Our target is a DUF4219 domain-containing protein from Pentapetalae.

Here is the target sequence: MASNNVPFQVPVLTKSNYDNWSLRMKAILGAHDVWEIVEKGFIEPENEGSLSQTQKDGLRDSRKRDKKALCLLYQGLDEDTFEKVVEATSAKEAWEKLRTSYKGADQVKKVRLKTLRG

And here is the starting nanobody, numbered sequentially along its chain: EVQLVESGGGLVQPGGSLRLSCAASGRTSSVIAYGWFRQAPGKGRELVASIVSLSPVTYYPDSVEGRFTISRDNAKRMVYLQMNSLRAEDTAVYYCAALRNTPDGGSYQYWGQGTQVTVSS

This is the structural model for those sequences.
């Protein structure tokens, strides 16, 4: 039973829908103001203690946006895919792993069809 | 099958704190995320916290951010909700839920029986 306040209905990624899934997922991430952190990433410092207060505040915001993005991304994955990307340390890394895994398979399928006709 | 049992609800004064617990059992290895939902009388269920089962990733809506903290202990198969700075509008039945991905999409499919939280002066 879904409530009227469960806003995290996201598309499920399959082996055949990466292009449509990625467009819908980008739109959802944008609506939550977190697409930029997925696209550009952010820098995790090795020594947080040396940062100014302004730098600490910015880092906190980046980490919060990154975690929100990861929450949305993971909800669209089956168990096998989830286990493969959960080791990612950022939403950017997770997104790129998904793109490489699924976009590449889609491109190989398109090339194979052209070769058989050719 | 995943079974969820909540505990820790009760009566508390405004500004007070409570910690809710959720014991998970069954096939919990398939769970992608745990969530806490609440339902006030006459209203729909509202997600107030979620946590990914295999990472420290969490989410909170604006209404509780900064006041509520979700956590988990995978070894004990427990999920917790720490609620601080409670307000009268936090009064609701609180449910633990588990998200499992299916061919039809991601949704919270498994729910506990609920535990009542009442914030009253």
């Amino acid at each position: 039973m879904a409530s009227n306040n469960v806003p995290f209905q996201v598309p499920v990624l399959t082996k055949s829908n990466y292009d449509n899934w990625s467009l819908r997922m980008k739109a959802i991430l944008g609506a939550h103001d977190v697409w930029e952190i997925v696209e550009k990433g952010f820098i995790e410092p090795e020594n947080e203690g040396s940062l100014s207060q302004t730098q600490k505040d910015g880092l906190r915001d980046s980490r919060k946006r990154d975690k929100k993005a990861l929450c949305l991304l993971y909800q669209g994955l089956d168990e096998d895919t989830f286990e493969k990307v959960v080791e990612a340390t950022s939403a950017k890394e997770a997104w790129e792993k998904l793109r490489t895994s699924y976009k590449g398979a889609d491109q190989v399928k398109k090339v194979r069809l052209k070769t058989l006709r050719g | 099958e995943v079974q969820l049992v909540e505990s820790g609800g009760g009566l508390v004064q405004p500004g007070g704190s409570l910690r809710l617990s959720c014991a998970a059992s069954g096939r919990t290895s398939s769970v992608i995320a745990y969530g806490w939902f609440r339902q006030a009388p006459g209203k729909g269920r509202e997600l107030v916290a979620s946590i990914v089962s295999l990472s420290p990733v969490t989410y909170y809506p604006d209404s509780v951010e900064g006041r509520f903290t979700i956590s988990r202990d995978n070894a004990k198969r427990m999920v917790y909700l720490q609620m601080n700075s409670l307000r009268a509008e936090d009064t609701a039945v609180y449910y633990c839920a588990a998200l499992r991905n299916t061919p039809d999409g991601g949704s919270y499919q498994y729910w506990g029986q609920g535990t009542q939280v009442t914030v009253s002066s």

All the structures and binding outcomes that follow are predictions, with no affinity measurements behind them.

We begin with Q109S, which shortens a polar side chain in the nanobody's CDR3. The starting design, our first parent, has no reliable placement on the target, so Gln109 has no known partner. Computed binding stays about the same. Ser109 finds no consistent contact, and we keep the parent.

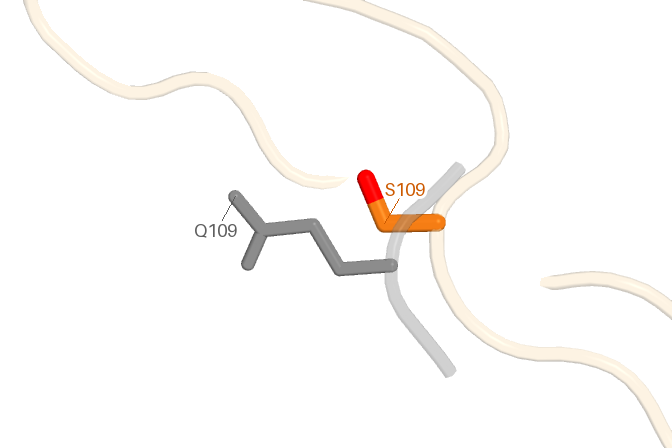
Q109S, with the old side chain in gray and the new one in orange; target residues, blue in these close-ups, are too distant to appear here. These views use one predicted model apiece and draw its polar contacts as dashes; the description keeps to bonds found in a majority of the models.

The next step, D104G, removes a negative charge from CDR3, again with no contacts to go on. Predicted binding hardly moves. The placement remains uncertain, and neither the lost charge nor the added flexibility seems to matter much.

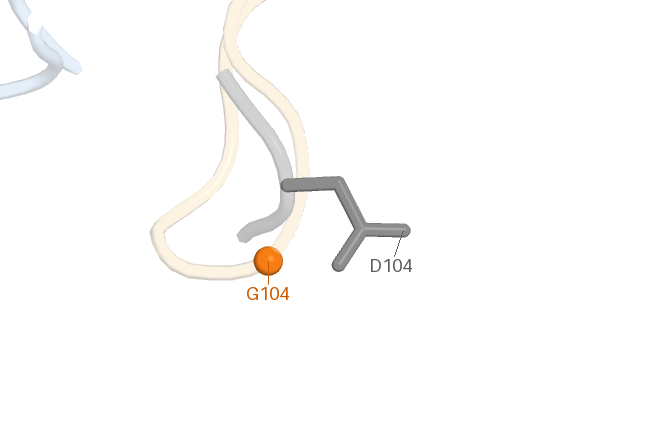
D104G, with no target residue near enough to draw.

In CDR1, I32V trims one carbon from a side chain whose partners are still undefined. This variant is predicted to bind worse. It does not dock reliably either, so a loss of useful hydrophobic surface is only a guess.

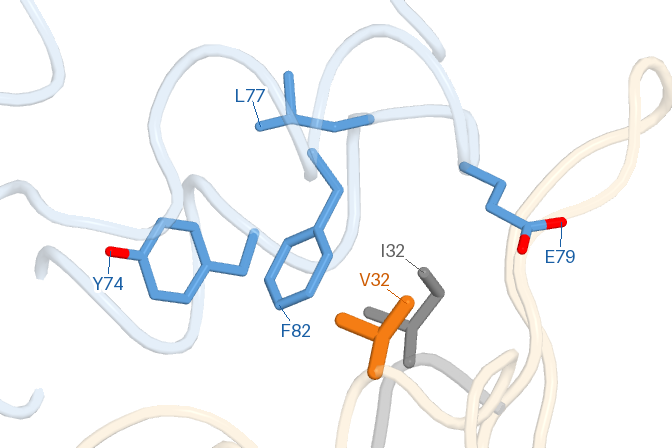
I32V, beside the target's Tyr74, Leu77, Glu79 and Phe82.

G106M puts a long side chain on a CDR3 glycine with no established contacts. Computed binding goes down. The complex is still unresolved, but glycine can bend in ways other residues cannot, and the loop may need that freedom.

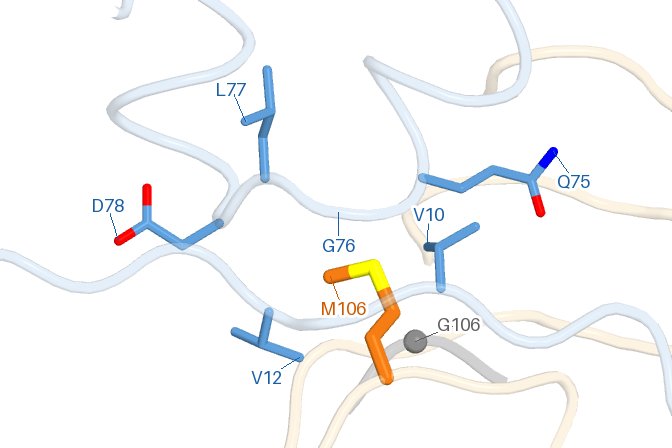
G106M, near the target's Val10, Val12 and Gln75 through Asp78.

Staying in CDR3, N101M exchanges an amide, also without known partners, for a hydrophobic chain. The mutation is predicted to destabilize the complex. No dependable pose emerges, though giving up the amide's hydrogen-bonding ability could be the cost.

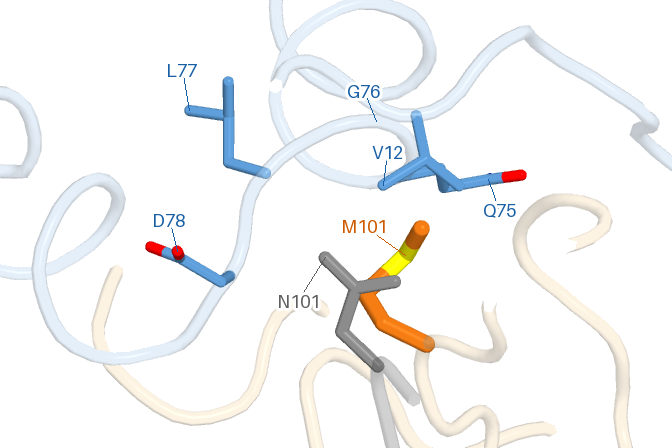
N101M, with the target's Val12 and Gln75 through Asp78.

Now to CDR2, where V57I adds one carbon to a valine we cannot yet place against the target. The result is predicted to bind worse. With the docking still in doubt, there are no contacts to explain why.

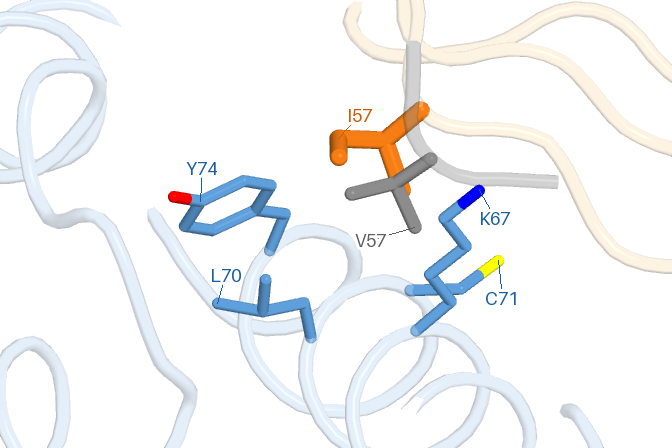
V57I, alongside the target's Lys67, Leu70, Cys71 and Tyr74.

Also in CDR2 is Leu54, whose partners are likewise unknown, and L54A cuts it back to a methyl group. Computed binding falls. The nanobody remains unsettled, so simply removing bulk here does not appear to help.

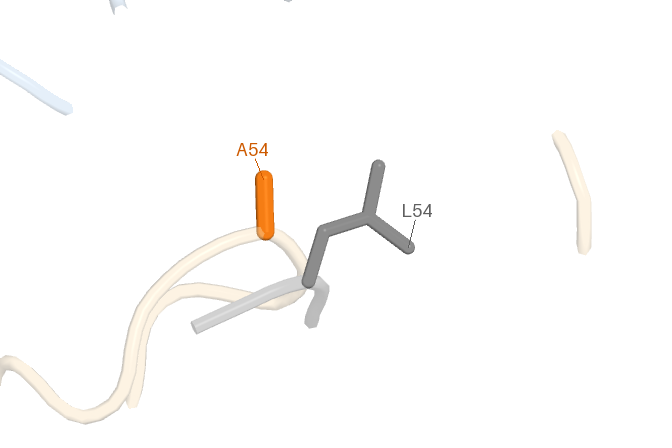
L54A, with the old binder laid onto the new pose and no target residue in range.

L54F goes the other way, replacing that same leucine with an aromatic ring. It is predicted to bind worse than the parent, and its position is just as uncertain. Changing hydrophobic size in either direction has brought no gain.

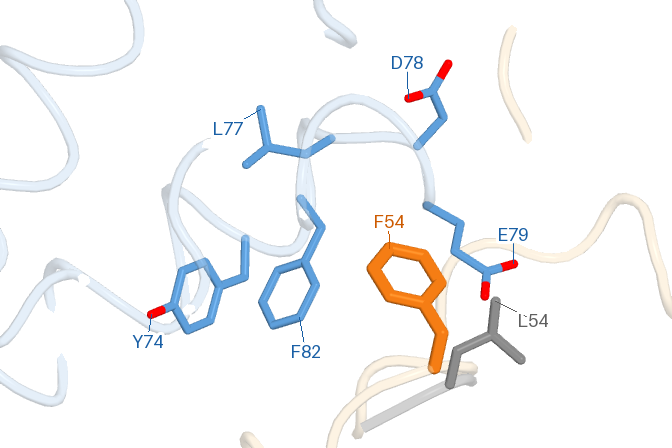
L54F, with the old binder laid onto the new pose, near the target's Tyr74, Leu77, Asp78, Glu79 and Phe82.

With L99E, a CDR3 leucine that has no assigned contacts becomes an acid. This step is predicted to destabilize the complex. We have no trustworthy structure, but if the position needs to be buried, a charge would be expensive there.

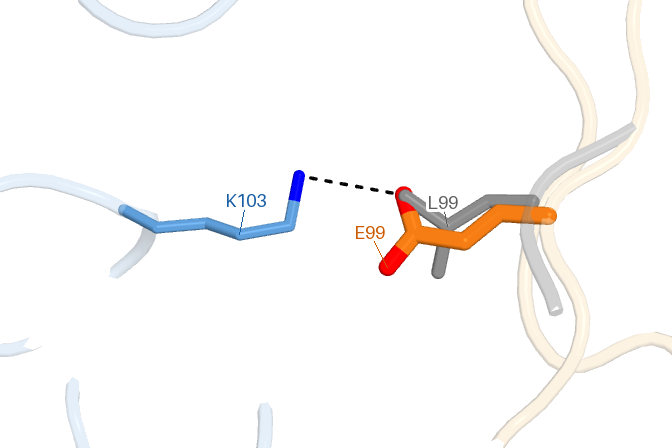
L99E, with the old binder laid onto the new pose, near the target's Lys103.

We return to the nanobody's Asn101, still without defined partners, for N101L. Computed binding drops, and the docking stays ambiguous. Leucine is close to asparagine in size, so together with methionine it suggests that polarity is what counts here.

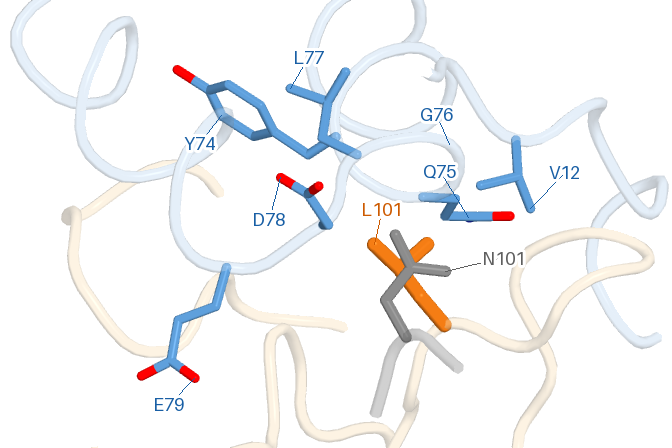
N101L, beside the target's Val12 and Tyr74 through Glu79.

L54K gives the as yet unplaced Leu54 of CDR2 a long, positively charged side chain. The variant is predicted to bind better, and it becomes the parent. We now have a defined pose, in which Lys54 lies against the target's Phe82 and forms a salt bridge with its Glu83. Lysine suits this patch of helix twice over, with a hydrocarbon stem for the ring and a charged tip for the acid. Leucine, alanine and phenylalanine all lack that charge, which probably explains the difference.

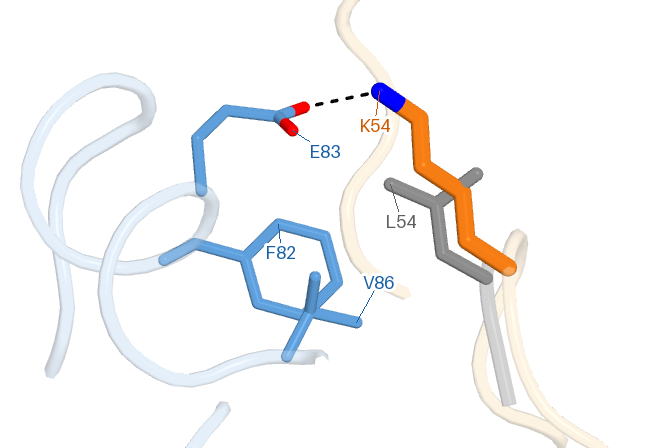
L54K, facing the target's Phe82, Glu83 and Val86.

On this parent, T102D places an acid in CDR3, where Thr102 just grazes the target's Val12. It is predicted to bind worse, and the pose becomes uncertain again. So faint a contact does not explain the loss, although a charge would be a poor neighbor for valine.

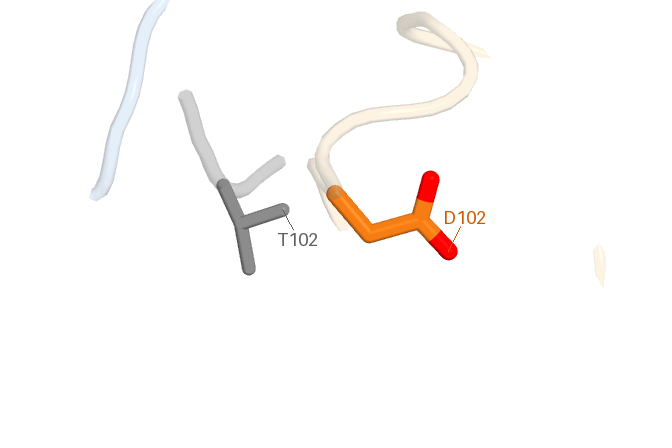
T102D, with no target residue close enough to show.

Next door, Pro103 brushes the target's Thr14, and P103T swaps its rigid ring for a small polar side chain. Computed binding is essentially unchanged, so the parent stays. Thr103 keeps no regular contact, suggesting that the light touch was contributing little.

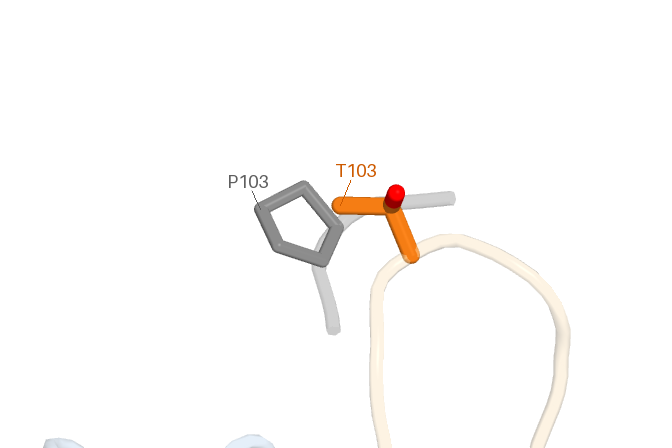
P103T, with no target residues within drawing distance.

G106L adds a branched side chain to the CDR3 glycine, which now makes glancing contact with the target's Val12. Computed binding goes down sharply. The nanobody loses its defined placement. Since methionine was also unfavorable, this position probably either lacks room for a bulky side chain or needs glycine's flexible backbone.

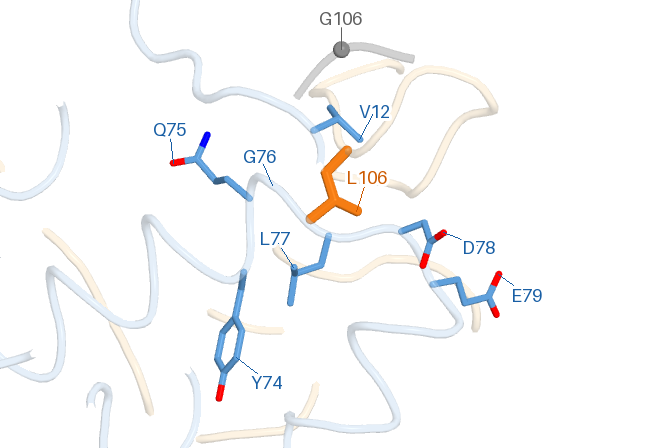
G106L, with the variant laid onto the earlier design's pose, near the target's Val12 and Tyr74 through Glu79.

Back in CDR1, A33L enlarges an alanine that does not consistently reach the target. The variant is predicted to bind far better, and we carry it forward. Leu33 nestles against the target's Cys71 and Gln75, one helical turn apart, apparently filling space that alanine left empty.

The rest of the interface shifts as well. The nanobody's Lys54 now also presses against the target's Glu83, the backbone of its Gly106 hydrogen-bonds to Gln75, and its Ser107 meets Gln9. Its framework residue Leu47 loses contact with the target's Phe8.

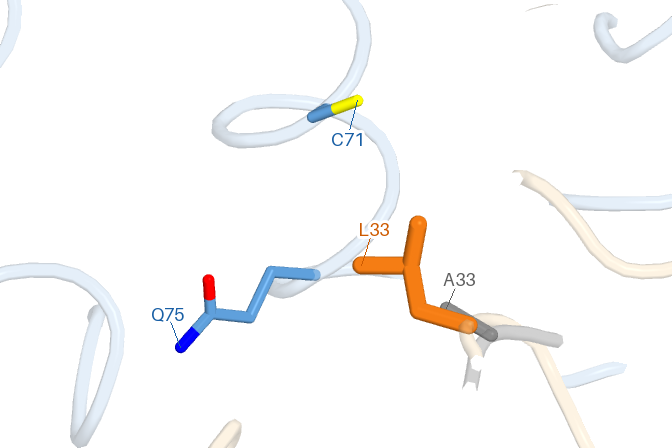
A33L, with the target's Cys71 and Gln75.

L33I keeps the size of that leucine, which rests on the target's Cys71 and Gln75, but moves the branch closer to the backbone. This mutation is predicted to destabilize the complex. Ile33 touches the same two residues, so the contacts alone do not account for it. Leucine's shape may simply fit the helix more closely.

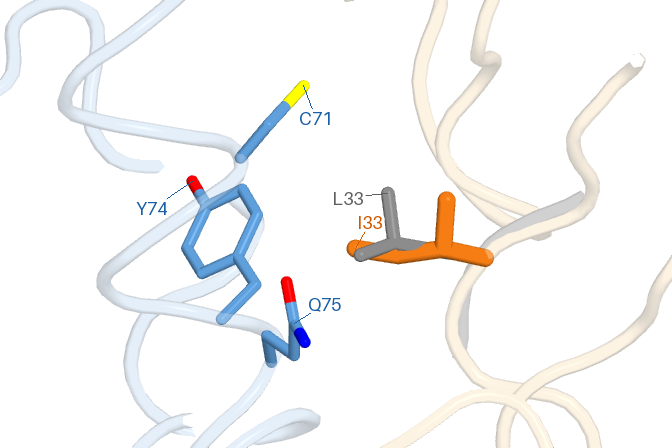
L33I, against the target's Cys71, Tyr74 and Gln75.

L33S replaces the same leucine, with the same two partners, by a small polar residue. Now the design is predicted to bind far worse. Ser33 no longer holds on to the target, and other contacts disappear too: the nanobody's Val57 with the target's Lys67, its Glu65 with Lys64, and its Gly106 backbone hydrogen bond to Gln75. Taken with alanine and isoleucine, this suggests that a well-shaped hydrophobic side chain at position 33 anchors the wider interface.

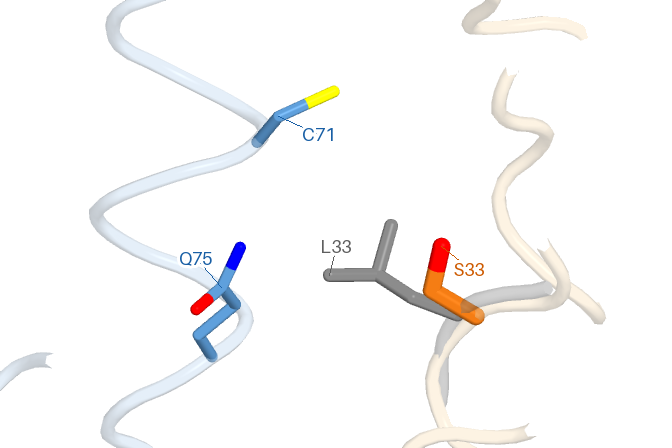
L33S, near the target's Cys71 and Gln75.

Q109S comes up again, this time on the parent carrying Lys54 and Leu33, where Gln109 of CDR3 has no persistent partner. Computed binding goes up, and this is our new parent. Ser109 itself only skims the target's Val6 and Phe8. However, the nanobody's Leu33 and Ala97 now close around Phe8, and its Tyr59 reaches Cys71. In exchange, its Gly106 gives up backbone hydrogen bonds to the target's Val10 and Gln75, and its Ser107 leaves Gln9.

The smaller side chain may let the target's N-terminal loop settle with Phe8 better buried. The same mutation made little difference on the starting design, so its value seems to depend on the interface already being in place.

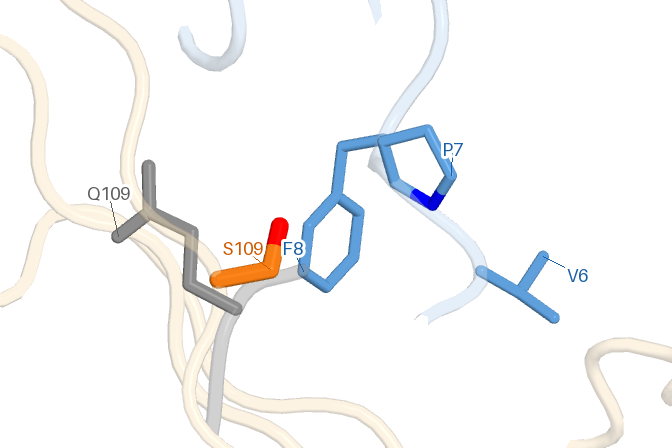
Q109S, beside the target's Val6, Pro7 and Phe8.

I32T makes a CDR1 residue smaller and more polar, where Ile32 sits against the target's Tyr74 and Phe82. The step is predicted to destabilize the complex. Thr32 keeps both partners and the nanobody's Asn101 gains a contact with the target's Asp78, but its Ala97 loses Phe8. Valine was unfavorable here too, so the two rings probably want isoleucine's full hydrophobic bulk.

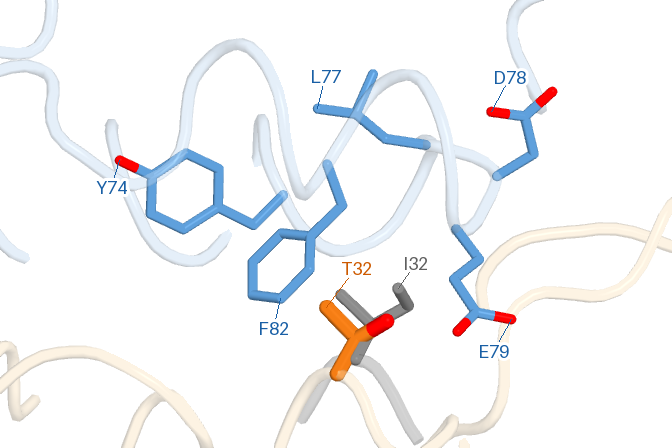
I32T, with the target's Tyr74, Leu77, Asp78, Glu79 and Phe82.

The best design overall therefore carries L54K, A33L and Q109S. It is predicted to bind far better than the starting nanobody, and its interface is modelled with confidence.

Here is its sequence: EVQLVESGGGLVQPGGSLRLSCAASGRTSSVILYGWFRQAPGKGRELVASIVSKSPVTYYPDSVEGRFTISRDNAKRMVYLQMNSLRAEDTAVYYCAALRNTPDGGSYSYWGQGTQVTVSS

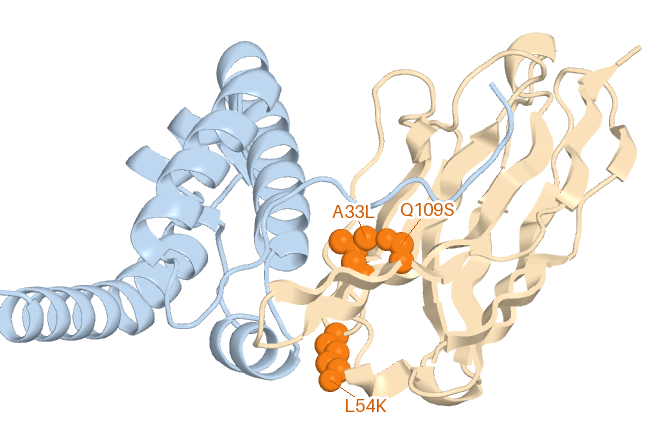
The final complex, with the target in pale blue, the binder in pale orange and the side chains that differ from the start as orange spheres.

So what does this target want from a binder? The predictions favor hydrophobic cover for its helices, with matching charges at the edges. Leucine at binder position 33 meets the target's Cys71 and Phe8, while Ile32 and Val52 cover Tyr74 and Phe82. The binder's Val57 and Tyr59 extend that cover over Lys67, Leu70, Lys68 and Cys71. At one edge, lysine at position 54 pairs with the target's Glu83, and at the other, framework Asp62 pairs with Lys64, although that second pair was never tested by mutation.

On the target's loops, the predictions favor enclosing Phe8 with the binder's Leu33, Phe37, Ala97 and Leu99, helped by a small serine at 109. They also favor asparagine at 101, which touches the target's Val12 and Leu77 and hydrogen-bonds to the backbone of Gln75 and Leu77. Those bonds are a plausible reason why methionine and leucine fell short.

The predictions argue against shrinking binder positions 32 or 33, putting isoleucine at 33 or 57, leaving 54 hydrophobic, introducing acids at 99 or 102, and adding bulk at Gly106. Several of those lessons come from designs whose placement was uncertain, so the firmest guidance is a positive charge at 54 and a leucine at 33.